User: My target is the exosome complex component Rrp4 from Thermofilum pendens: MRGGAVTIHVKDRQIVAPGEFVGEQGRFRVEGQVFRVGRKYYSKVLGVVTVDEENRVVKVIPLKGKYFPVEGHIVVGKVVDIGFTSWEVDINSPYVAVLPVSEVTSRPVTISRNELSRILDVGDLILAKIVSFDLSKDPVLTIKESRLGKIPRGTLVEIPPQKVPRVIGRRGSMVSMIEDLLGVKLIVGQNGRIVVVGDDPQRVEIAVLAVRKIEAEAHTTGLTDRIKQFIEERLRS

My starting design is a 63-residue minibinder: MSEGFKIFKIIMEALKEEFKKEYKDEEDWDNSLGFNDVMQSPDYQERFEKMFEKLKKEGKLPE

Predicted starting complex, target first:
Amino acid sequence: MRGGAVTIHVKDRQIVAPGEFVGEQGRFRVEGQVFRVGRKYYSKVLGVVTVDEENRVVKVIPLKGKYFPVEGHIVVGKVVDIGFTSWEVDINSPYVAVLPVSEVTSRPVTISRNELSRILDVGDLILAKIVSFDLSKDPVLTIKESRLGKIPRGTLVEIPPQKVPRVIGRRGSMVSMIEDLLGVKLIVGQNGRIVVVGDDPQRVEIAVLAVRKIEAEAHTTGLTDRIKQFIEERLRS
Amino acid sequence: MSEGFKIFKIIMEALKEEFKKEYKDEEDWDNSLGFNDVMQSPDYQERFEKMFEKLKKEGKLPE
């Protein structure tokens, strides 16, 4: 009838979602970023599995720097493929997102790869909202809201997604300060991607360095003042 | 939804509230902390284990 669970449904290098079943106590030891309920082990993290067949160990290791999609988040995506009715979009995640044509325009569109590529082509960056994601389907994006859509040419900076709130600051205070002091625009994705847009290459470079300094010093006090001072010193050079 | 994911979500919401309390006096923090922020914190493993045991003792996790 229905078989017993579980013996080998994770493989070496397999990506596992938080809460995903990894294995049962018994044939293999399960180690790393897991939690146990009864005899069953589940992942604590977005992780990668390692399998040591010789020692019979399964281990879950965090997949660092990668984004786990969250409905409602605003993300910076890169178009990686074009289908007949949708685009595939890399969102700095092991889960490739889907942008359907219906989430780009309400106008009737001839369904073809050629028509879709004229709207968004491979390599284009977009600012998009995640409208749905569960573990059974790919994340679904939209760009039909104000401020969303194709991102103008700029400099992409990637940081761990957990550091993005520090780049934004309370009520946007940090990001606004950087934009005001340098005359640049920061397009911030909650997936850890930030696009710096500006006309002056030196000021764009200073903005990138400021973001990197925030990333490096995120858990220290007095950060806002230090970033302001850093920018002002670089502008005098 | 799997039993593991349900438990994960309960623990993560509790940890998210802990993080909000710790960061409410930090300058320039956005209160929109999410699962990524919690999972990638340096002490996530220890925090997860402590919260898991706490909620299990309190009977707040599904059995």
């Amino acid at each position: 009838m229905r078989g017993g669970a579980v013996t080998i449904h994770v493989k070496d290098r397999q990506i596992v979602a938080p809460g995903e079943f990894v294995g049962e106590q018994g044939r293999f030891r399960v180690e790393g970023q897991v939690f146990r309920v009864g005899r069953k082990y589940y992942s604590k993290v977005l992780g990668v599995v390692t399998v040591d067949e010789e020692n019979r160990v399964v281990k879950v290791i965090p997949l660092k720097g990668k984004y786990f999609p969250v409905e409602g988040h605003i993300v910076v995506g890169k178009v990686v493929d074009i289908g007949f009715t949708s685009w595939e979009v890399d969102i700095n995640s092991p889960y490739v997102a889907v942008l359907p044509v219906s989430e780009v325009t309400s106008r009737p569109v001839t369904i073809s790869r050629n028509e879709l590529s004229r709207i968004l082509d491979v390599g284009d960056l977009i600012l998009a909202k995640i409208v749905s994601f569960d573990l059974s389907k790919d994340p679904v994006l939209t760009i039909k809201e104000s401020r969303l859509g194709k991102i103008p040419r700029g400099t992409l900076v990637e940081i761990p997604p957990q550091k993005v709130p520090r780049v934004i600051g309370r009520r946007g205070s940090m990001v606004s300060m950087i934009e005001d002091l340098l005359g640049v625009k920061l397009i911030v994705g909650q997936n850890g991607r930030i696009v710096v847009v500006g006309d002056d290459p030196q000021r764009v470079e200073i903005a990138v360095l400021a973001v990197r300094k925030i990333e490096a010093e995120a858990h220290t006090t007095g950060l806002t003042d230090r970033i302001k001072q850093f920018i002002e010193e670089r502008l005098r050079s | 939804m799997s039993e593991g994911f349900k438990i994960f979500k309960i623990i993560m919401e509790a940890l998210k509230e802990e993080f909000k309390k710790e960061y409410k006096d930090e300058e320039d923090w956005d209160n929109s902390l999410g699962f990524n922020d919690v999972m990638q914190s340096p002490d996530y493993q220890e925090r997860f284990e402590k919260m898991f045991e706490k909620l299990k003792k309190e009977g707040k996790l599904p059995e």

Where does it sit?

Advisor: Binder I7, F48 and F52 lie against target F35, while binder F8, M39 and Y44 cover the patch formed by target P18, K44 and V45. The binder's second helix meets target Y67 and F68, and the loop before it reaches target P165 and R166. All structures and binding changes here are computed predictions, not experimental observations.

User: Is N36E with D37Y harmful or helpful?

Advisor: Neither, apparently: predicted binding is about the same, so the starting design stays. In the second helix, binder E36 keeps the hydrogen bond to the target's F68 backbone but trades packing against that residue for target Q162. Binder Y37 gains a hydrogen bond to target H219, while binder M39 loses its hydrophobic contacts. These changes may cancel.

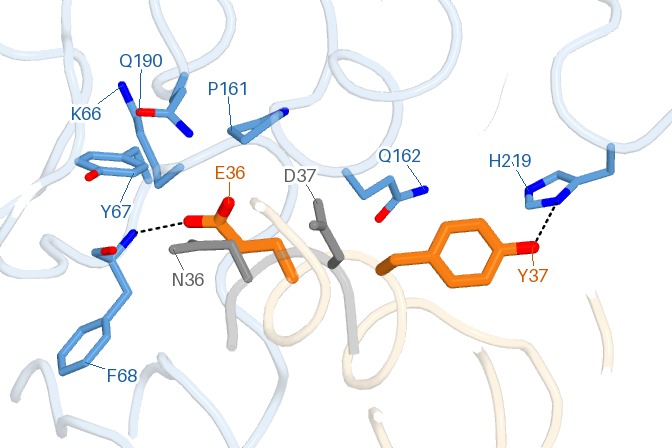
N36E and D37Y near target Y67, F68, Q162 and H219, with old side chains gray, new ones orange and target residues blue. Only one of the repeated predictions is pictured each time, with dashes for its possible hydrogen bonds; the description keeps to bonds found in a majority of the models.

User: Predict the consequence of D37T with Q45S for target engagement.

Advisor: Probably stronger engagement, making this the best design so far. Binder T37, like the aspartate, only grazes the target. In the third helix, binder S45 hydrogen-bonds to target K44, whereas the glutamine bonded to target Q33. A short hydroxyl side chain may suit that spot, but either edit could be responsible.

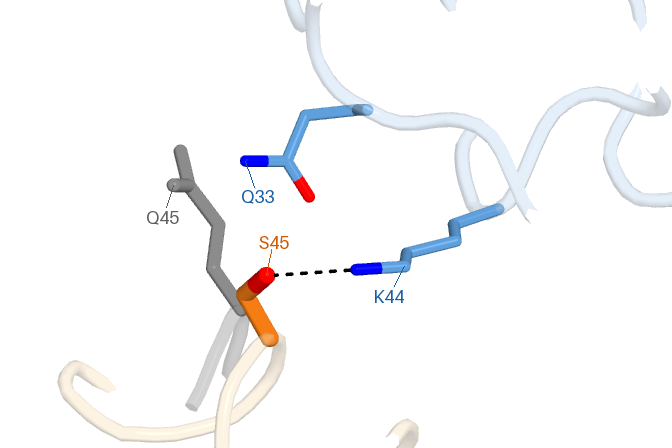
Q45S beside target Q33 and K44.

User: Is Y44W something I'd regret ordering, binding-wise?

Advisor: Probably; predicted binding looks worse, though with some doubt, and the edit is dropped. Both residues hydrogen-bond from the third helix to the target's K44 backbone, but tryptophan loses the tyrosine's packing against target K44 and V45. The larger ring may fit less snugly.

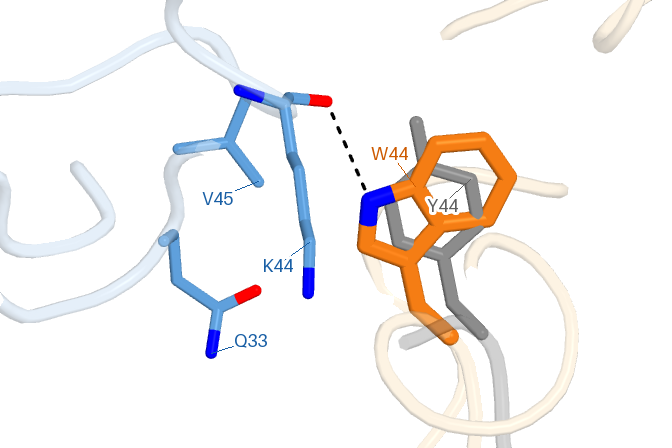
Y44W beside target Q33, K44 and V45.

User: Is Y44W together with D25W likely to strengthen binding?

Advisor: No, it is predicted to be neutral, and neither edit is kept. Binder W44 again lacks the tyrosine's packing. In the loop, position 25 gives up a backbone hydrogen bond to target R170, but binder E26 gains a salt bridge with that arginine, which might offset a cost at position 44.

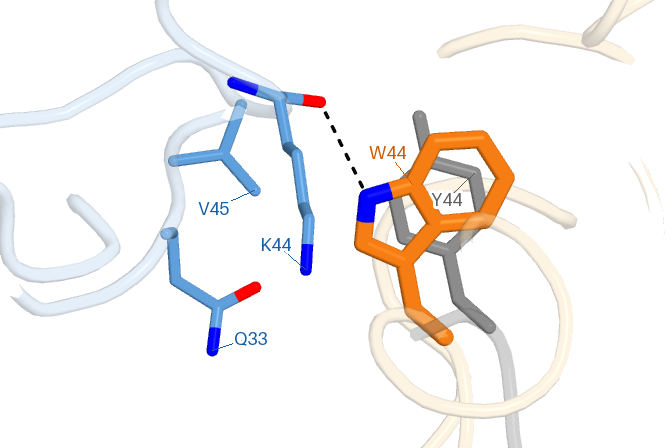
Y44W in the design that also carries D25W, with target Q33, K44 and V45.

User: Is W29I harmful or helpful?

Advisor: Helpful, according to the prediction, so it is carried forward. In the design it replaces, this loop tryptophan only brushes target R166, whereas isoleucine rests against both P165 and R166 of the target. Binder E26 also gains a salt bridge with target R166. A compact, branched side chain may let the loop settle closer.

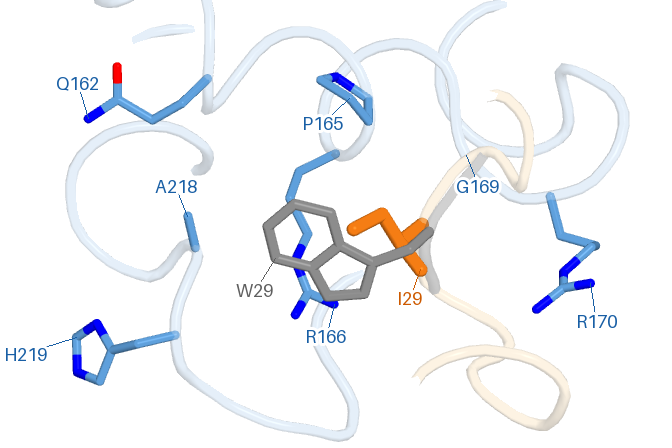
W29I among target P165, R166, G169 and R170.

User: Predict what G34S does to target engagement.

Advisor: Engagement is expected to strengthen, and the serine stays. The loop glycine has no lasting target contact, and serine only skims target H73, so direct contact explains little. The backbone of binder I29 gains a hydrogen bond to target R170, suggesting that replacing a flexible glycine may steady the loop.

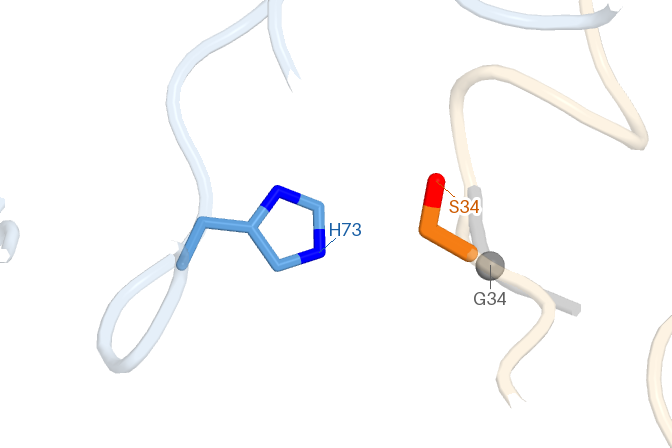
G34S beside target H73.

User: Would I regret ordering E26K?

Advisor: Not really; modelled binding is about unchanged, and the edit is not kept. Binder position 26 loses its salt bridge with target R166 and its backbone hydrogen bond to target R170. Binder D28 and D25, respectively, take over those interactions, which may cushion the loss.

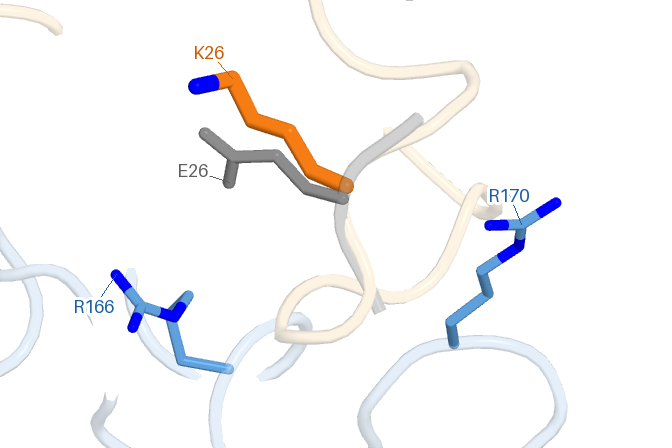
E26K beside target R166 and R170.

User: Is E3K with E26D likely to strengthen binding?

Advisor: Yes, likely, though the predicted gain is slight. This becomes the best design so far. Binder position 3, in the first helix, hardly meets the target with either residue. Binder D26 keeps the glutamate's charge and its interactions with target R166 and R170. The contacts don't explain the gain or show which edit supplies it.

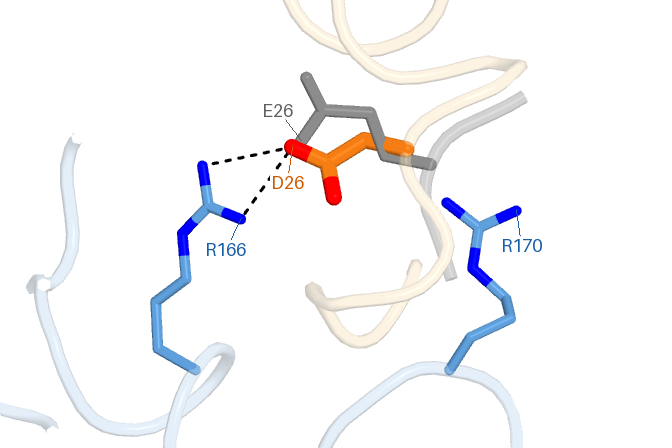
E26D beside target R166 and R170.

User: Is going back with I29W harmful or helpful?

Advisor: Harmful, apparently: computed binding weakens, so isoleucine stays. Tryptophan does lie against target P165 and R166 this time, but the backbone hydrogen bonds from binder positions 23, 24, 26 and 29 to target R170 disappear, and new contacts from binder E27 and D28 don't seem to compensate. Both directions of this swap suggest that the bulky ring hinders the loop's fit.

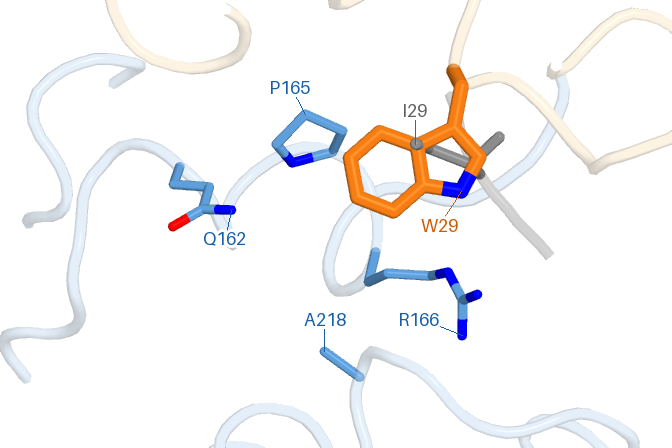
I29W near target P165 and R166, with the old binder laid onto the new pose.

User: Predict the consequence of D26K for target engagement.

Advisor: Probably weaker engagement, so aspartate stays. Lysine loses the bonds to target R166 and R170, and binder Y23 and E27 also lose backbone bonds to the latter. Binder E27 picks up a salt bridge with target R166, apparently without making up the loss. Charge repulsion alone is an incomplete explanation, since E26K is neutral in the earlier design; how the surrounding loop adjusts may matter too.

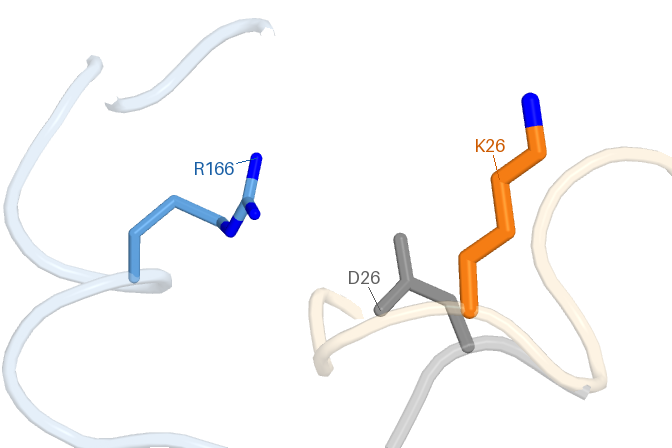
D26K beside target R166.

User: Is D25N with Q40E something I'd regret ordering?

Advisor: Not really; predicted binding is much the same, and neither edit is carried forward. Binder position 25 makes no stable target contact before or after. In the second helix, binder E40 still lies against target Q162 but loses the hydrogen bond to the target's K66 backbone, perhaps because glutamate lacks glutamine's amide donor.

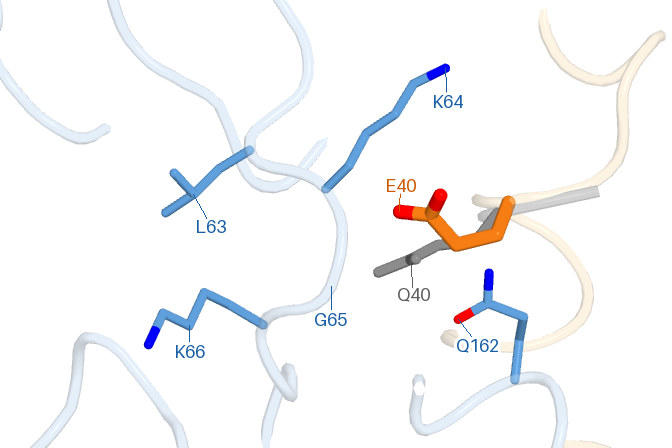
Q40E in the design that also carries D25N, with target G65, K66 and Q162.

User: Is Q40E alone likely to strengthen binding?

Advisor: No, it is expected to be neutral, so glutamine stays. Here binder E40 keeps its contact with target Q162 and bonds to the target backbone at G65 instead of K66. Binder F35 gains packing while binder N36 and M39 lose some, possibly an even exchange.

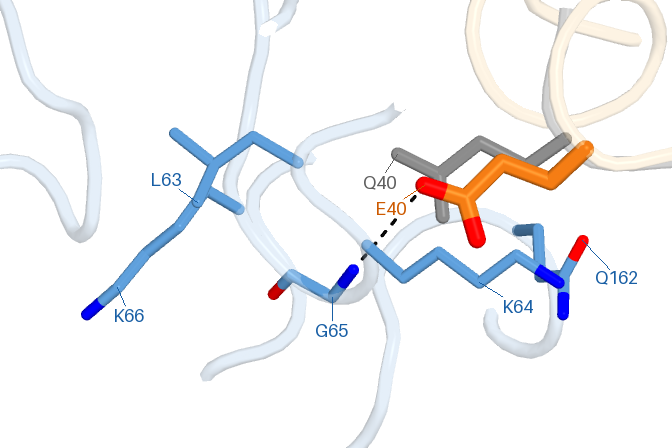
Q40E beside target G65, K66 and Q162.

User: Is F5Y harmful or helpful?

Advisor: Neither, by the prediction, and the best design so far stands. In the first helix, tyrosine keeps the phenylalanine's backbone bond to target G19 and its packing against target F68 and L135. It also reaches target D134, although the binder loop loses some bonds to target R170. Either aromatic ring seems to serve.

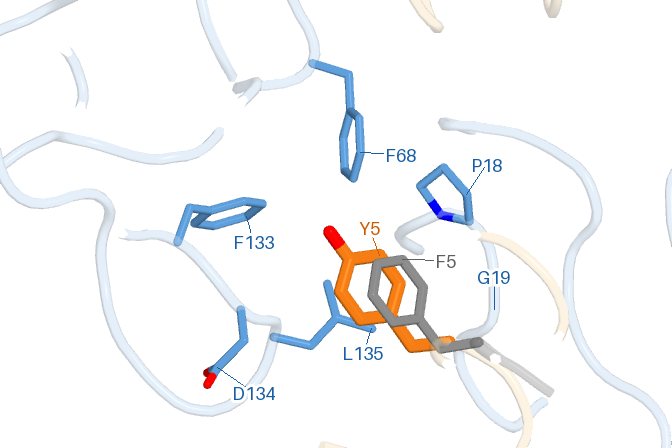
F5Y among target G19, F68, D134 and L135.

User: Predict the consequence of K24D with F52A.

Advisor: Probably weaker engagement, so both are dropped. At the end of the first helix, binder position 24 keeps its backbone bond to target R170. In the third helix, alanine loses the phenylalanine's packing against target F35 and V37. That lost hydrophobic cover is the likelier cause, but the charge reversal at position 24 could contribute.

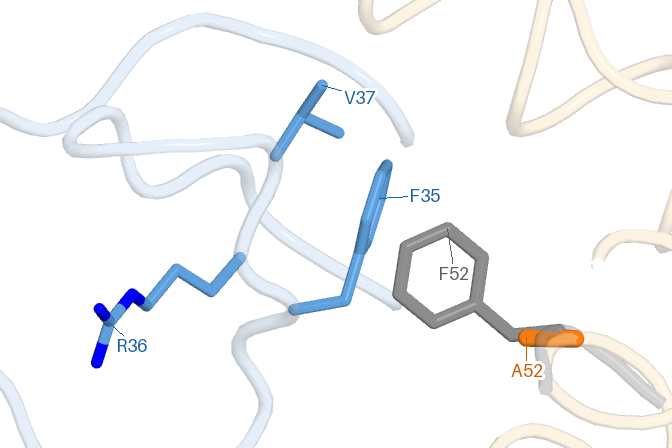
F52A beside target F35, R36 and V37.

User: Which design comes out best, and what does this target want?

Advisor: The best design carries E3K, E26D, W29I, G34S, D37T and Q45S, and is predicted to bind far better than the start, with a confidently modelled interface. Its sequence is: MSKGFKIFKIIMEALKEEFKKEYKDDEDIDNSLSFNTVMQSPDYSERFEKMFEKLKKEGKLPE

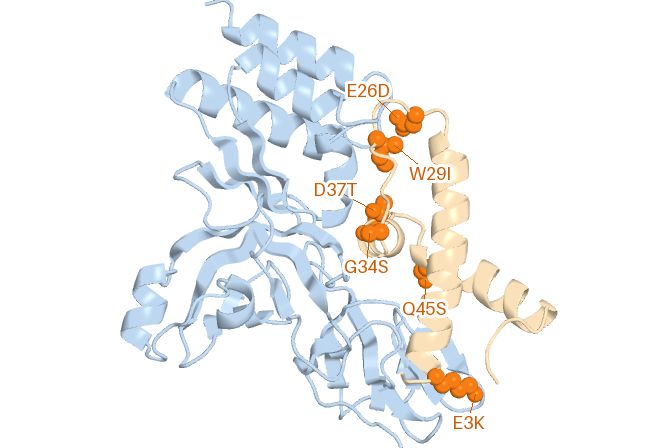
The whole final complex, with the target pale blue, the binder pale orange and side chains that differ from the start as orange spheres.

The predictions favor hydrophobic side chains at binder positions 5, 7, 8, 39, 44, 48 and 52, covering target P18, F35, V37, V45 and F68. Beside them, binder S45 and E49 offer target K44 a hydroxyl and a negative charge, while binder N36 and Q40 hydrogen-bond to the target backbone.

In the binder loop, they favor an acidic residue at 26 facing target R166, compact isoleucine at 29 against target P165 and R166, serine over glycine at 34, and a backbone placed to bond with target R170.

They argue against tryptophan at binder position 29 and against replacing D26 with lysine. More tentatively, they discourage enlarging binder Y44 to tryptophan or shrinking binder F52 to alanine.